# Substitutions in a minibinder against a Sebaldella DUF4878 protein

The target was a DUF4878 domain-containing protein from Sebaldella.

Target sequence: MKKFFLVPLLLIYINCSSAAVNYTTENKALLGETIAELRQTAVNNQYEELEKYFLPTFKNNIVLKYLKQYDLSKVNIIVSEPSFERNGRAKNVMILNYASESMYFNITWKFVEDEWKIQNVAERK

Starting minibinder: NREILERGRRLVNQFLDNLDRRMRRYGVDDYDVKDDDGKDWFDRAMDDFIRDLERAKDEEEKERALLQFFRDLNRLMQDLEEEIRRARQ

All structures and effects described here were computed, with designs judged at their predicted interfaces, and none was measured.

## Round 1: R9K/M23R

R9K/M23R made predicted binding far weaker than that of the starting design. Binder R9 had packed against target Y66 and M103, hydrogen-bonded to Y70 and formed a salt bridge with E123, while binder M23 only grazed target K59. The variant could not be placed reliably on the target, so the loss could not be traced to either substitution.

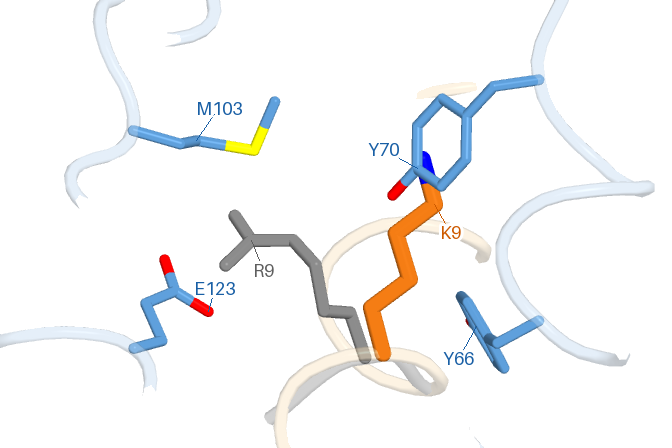
R9K laid onto the earlier pose, with the old side chain gray, the new one orange, and target Y66, Y70, M103 and E123 blue. Throughout, dashed lines are the polar contacts of just the one model drawn; only those that persist from model to model count as bonds in the text.

## Round 2: R9V/D17W

With R9V/D17W, predicted affinity fell sharply. Valine could not reproduce arginine's reach, and tryptophan removed the charge that had paired binder D17 with target K125. Either might have mattered, but again no dependable pose emerged, and the starting design remained the incumbent.

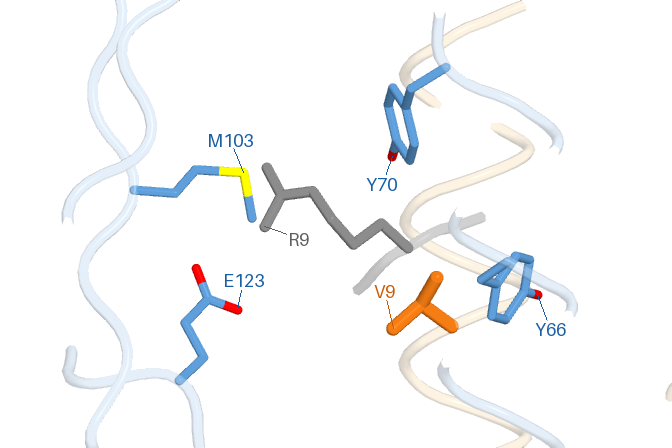
R9V with target Y66, Y70, M103 and E123.

## Round 3: N13M/Y31E

N13M/Y31E strengthened predicted binding and became the incumbent. In the binder's first helix, N13 had hydrogen-bonded to target E123, whereas methionine packed against both E123 and F105. In the binder's loop, Y31 had rested on target L55 and T57, and glutamate instead formed a salt bridge with K110. A flexible nonpolar chain beside an aromatic ring and an acid beside a lysine were both plausible gains.

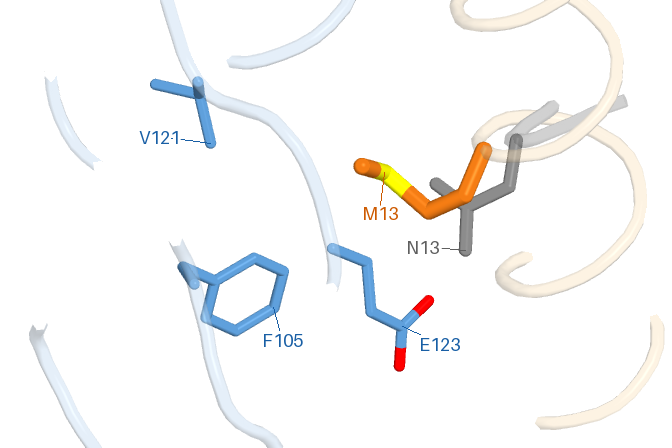
N13M with target F105, V121 and E123.

## Round 4: G38E/L80V

G38E/L80V left predicted affinity about level, and the incumbent stayed. Glutamate in the second helix packed on target F58, which glycine had scarcely reached, and valine in the third helix kept leucine's contact with that ring. Binder D35 gained contact with F58 as binder K39 lost it, suggesting a rearrangement without net benefit.

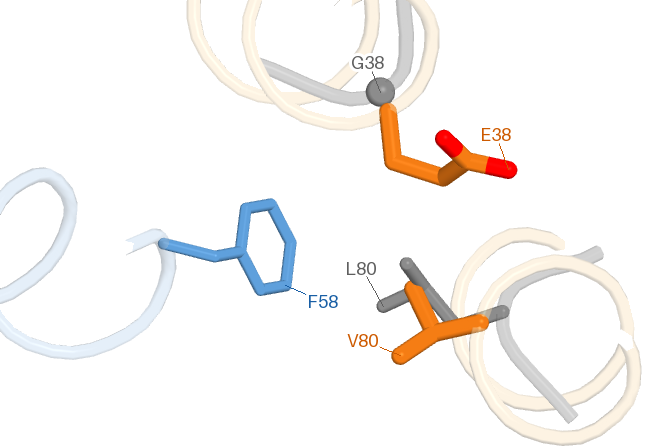
L80V and G38E with target F58.

## Round 5: G8Y/V12M

The predicted effect of G8Y/V12M was strongly negative. Tyrosine packed on target Y66 and Q69 and hydrogen-bonded to Q69, where glycine had only brushed Y66. Methionine, like valine before it, lay against Y66. However, the pose shifted, and binder L5 lost its packing on both residues and its backbone hydrogen bond to Y66. The added bulk may have displaced the helix.

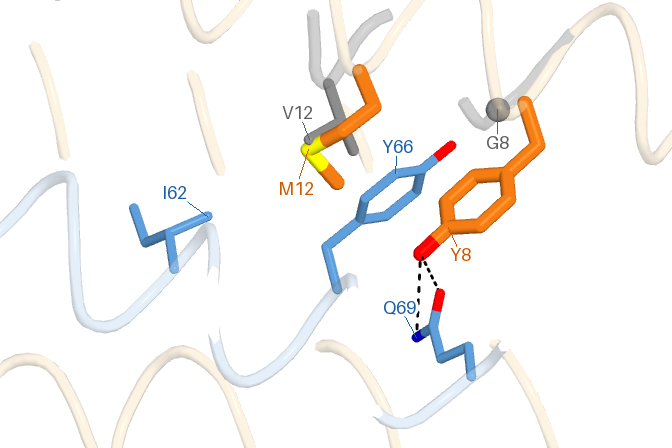
G8Y and V12M with target I62, Y66 and Q69, the old binder laid onto the new pose.

## Round 6: M13A/E31D

Predicted binding was weaker with M13A/E31D. Alanine gave up methionine's packing on target F105 and hardly reached E123, while aspartate preserved the salt bridge to target K110. Lost packing at position 13 was the likelier cause, although binder D30 also lost a salt bridge to target K59.

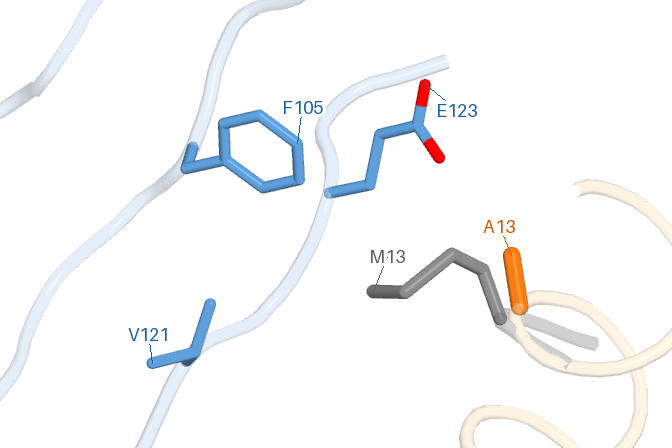
M13A with target F105, V121 and E123.

## Round 7: R9M/K39Q

R9M/K39Q raised predicted affinity, giving a new incumbent. Methionine retained the packing on target Y66 and M103 and the backbone hydrogen bond to Y66, while surrendering the salt bridge with E123. Glutamine stayed on target F58 but lost lysine's contact with N61. Binder R2, L5 and R10 gained packing on target Y98, Y70 and M103, respectively. Position 9 evidently did not require a charge, and a long nonpolar chain seemed to suit its surroundings.

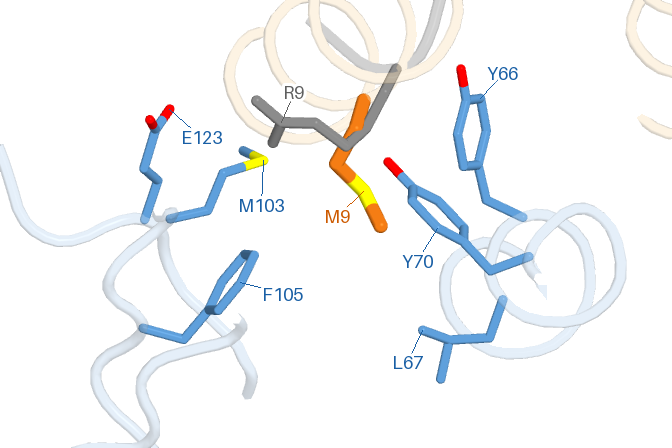
R9M with target Y66, L67, Y70, M103, F105 and E123.

## Round 8: G8W/E31Q

G8W/E31Q produced a large fall in predicted affinity. Tryptophan packed on target Y66 and Q69, but binder L5 lost its packing and backbone hydrogen bond to Y66, as in round 5. Glutamine reduced the salt bridge with target K110 to a hydrogen bond. Crowding and lost charge pairing could both have contributed.

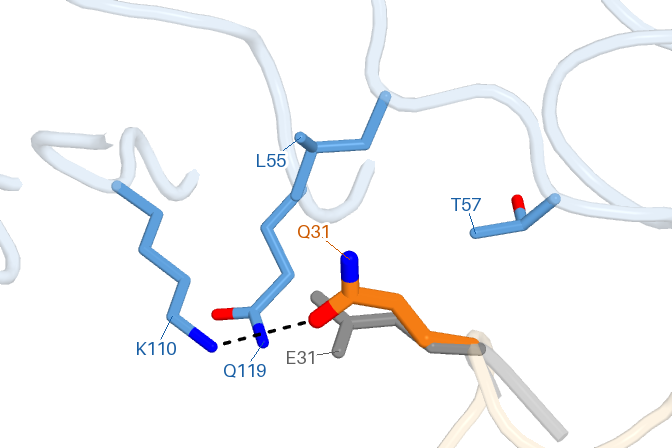
E31Q with target L55, T57, K110 and Q119.

## Round 9: R2P/V33F

R2P/V33F had a positive predicted effect and replaced the incumbent. Proline packed on target Y98 and A99, as arginine had, and phenylalanine took over valine's contact with target F58. Binder E31 added a hydrogen bond to target Q119. Proline is well tolerated at the start of a helix, and phenylalanine offers F58 a broader surface, but the largely unchanged contacts did not settle which helped.

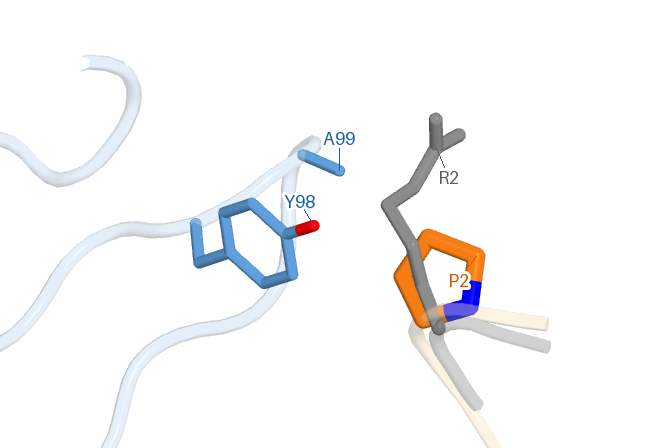
R2P with target Y98 and A99.

## Round 10: G8Q/L80V

Predicted binding became much weaker with G8Q/L80V. Glutamine made little more contact with target Y66 than glycine had, and valine lost steady contact with target F58. The pose shifted, and binder L5 and M9 both lost their backbone hydrogen bonds to Y66. Since L80V had been tolerated in round 4, albeit in another background, position 8 was the stronger suspect.

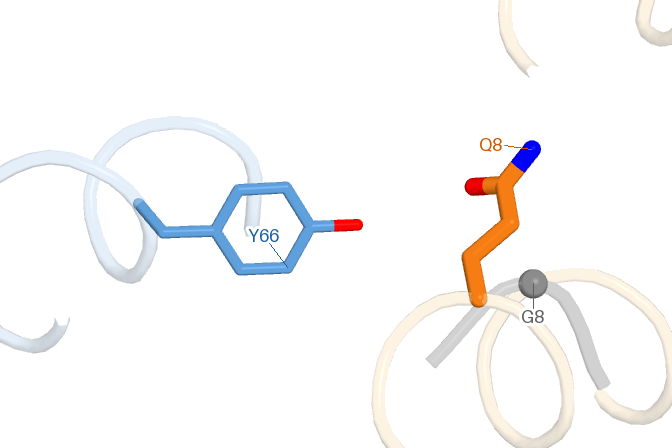
G8Q with target Y66.

## Round 11: E6S/D43Y

E6S/D43Y was essentially neutral for predicted binding and was not retained. Serine removed a negative charge close to target E101 and still touched that residue, but lost glutamate's packing on M103. Tyrosine in the second helix lay against target K65, as aspartate had. Any relief of repulsion may have been offset by lost packing.

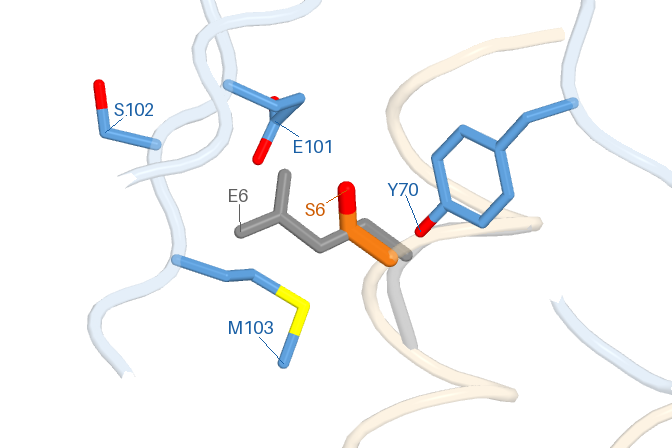
E6S with target Y70, E101, S102 and M103.

## Round 12: L5Y/E31W

L5Y/E31W lowered predicted affinity steeply. Leucine had packed on target Y66, Q69 and Y70, whereas tyrosine kept only the Q69 packing and the backbone hydrogen bond to Y66. Tryptophan abandoned glutamate's contacts with target L55, K110 and Q119 for F58 and K59. The pose shifted, probably reflecting the disturbance of two separate anchoring points.

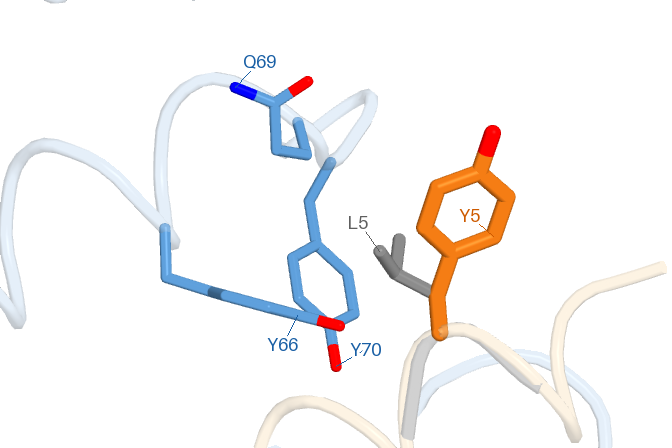
L5Y with target Y66, Q69 and Y70, the old binder laid onto the new pose.

## Round 13: E6R/R10Y

Predicted affinity hardly moved with E6R/R10Y, so the incumbent stood. Arginine at position 6 turned the like-charge encounter with target E101 into a salt bridge. Tyrosine at position 10 still packed on target E123, but lost the salt bridge to it and the packing on M103. One ion pair had replaced another, and the effects may have cancelled.

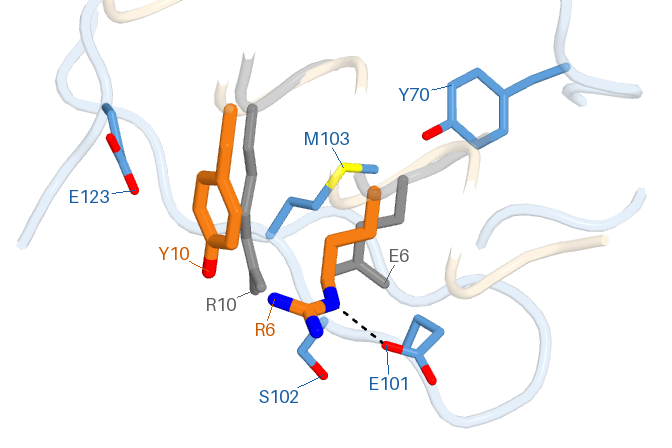
E6R and R10Y with target Y70, E101, S102, M103 and E123.

## Round 14: F15D/F49Y

For F15D/F49Y, the predicted effect was severely negative. Binder F15 and F49 had made only glancing contact with target I62 and Y66, respectively, and the variant yielded no trustworthy pose. The contacts did not explain the loss, though a charge at position 15 might have disrupted packing between the binder's own helices.

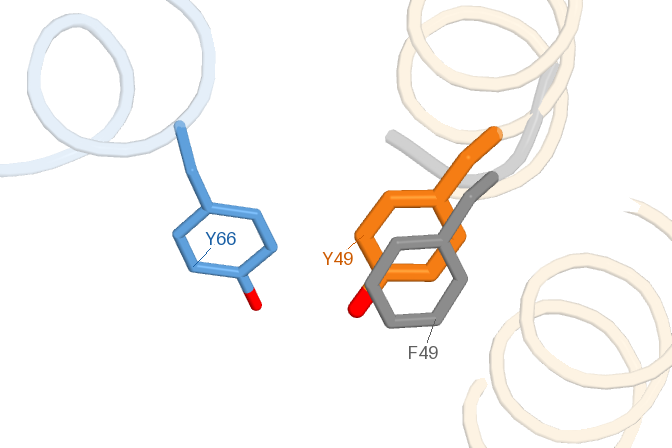
F49Y laid onto the earlier pose, with target Y66.

## Round 15: G8L/K34Y

G8L/K34Y weakened predicted binding. Leucine packed on target Y66. In the loop, tyrosine exchanged lysine's hydrogen bond to the target P56 backbone for packing on T57, F58 and N61 and a hydrogen bond to N61. Despite these additions, binder L5 and M9 lost their backbone hydrogen bonds to Y66, again suggesting that a side chain at position 8 unseated the helix.

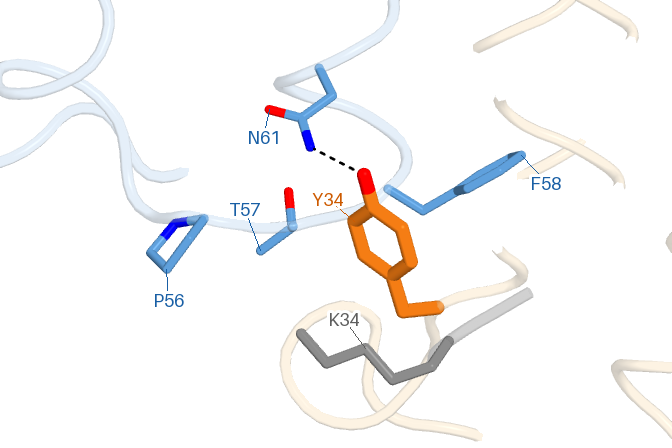
K34Y with target P56, T57, F58 and N61.

## Round 16: E6Q/Q39K

E6Q/Q39K brought no appreciable change in predicted binding and was not kept. Glutamine at position 6 removed the like charge near target E101 and hydrogen-bonded to Y70 and the E101 backbone. The restored lysine at position 39 packed on target N61 and I62 as well as F58. Its tolerated return hinted, without proving, that R9M had mattered more in round 7.

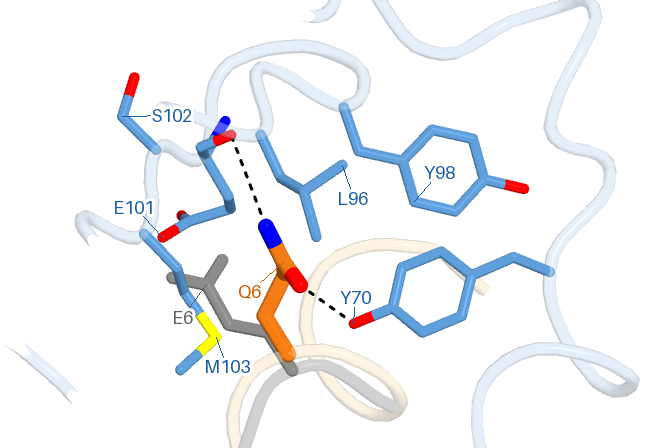
E6Q with target Y70, L96, Y98, E101, S102 and M103.

## What the predictions favored

The best design was the incumbent from round 9, carrying R2P/R9M/N13M/Y31E/V33F/K39Q. Its predicted binding was far stronger than that of the start, and its interface was modelled with confidence.

Final minibinder: NPEILERGMRLVMQFLDNLDRRMRRYGVDDEDFKDDDGQDWFDRAMDDFIRDLERAKDEEEKERALLQFFRDLNRLMQDLEEEIRRARQ

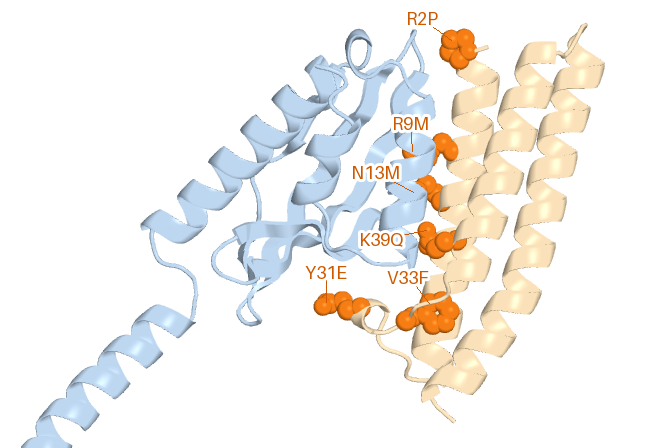
The final complex, with the target pale blue, the binder pale orange, and side chains that differ from the start as orange spheres.

The predictions favored a first helix lying close against target Y66, with leucine at binder position 5 and long, flexible nonpolar chains at 9 and 13 covering target M103 and F105. Binder P2 met target Y98 and A99, while F33 joined L19 and L80 around target F58. They also favored an acid at binder position 31, facing target K110. Further salt bridges joined binder R10, D20 and D47 to target E123, K59 and K65, respectively. Position 6 accepted varied polar side chains without a net gain.

Above all, the predictions argued against replacing binder G8: every variant that did so fared worse and lost the backbone hydrogen bond from binder L5 to target Y66. They also cautioned against tyrosine at 5, alanine at 13, aspartate at 15 and loss of the acid at 31. Because substitutions always came in pairs, these preferences remain inferences, but they point to preserving the close fit at Y66 before adding contacts around it.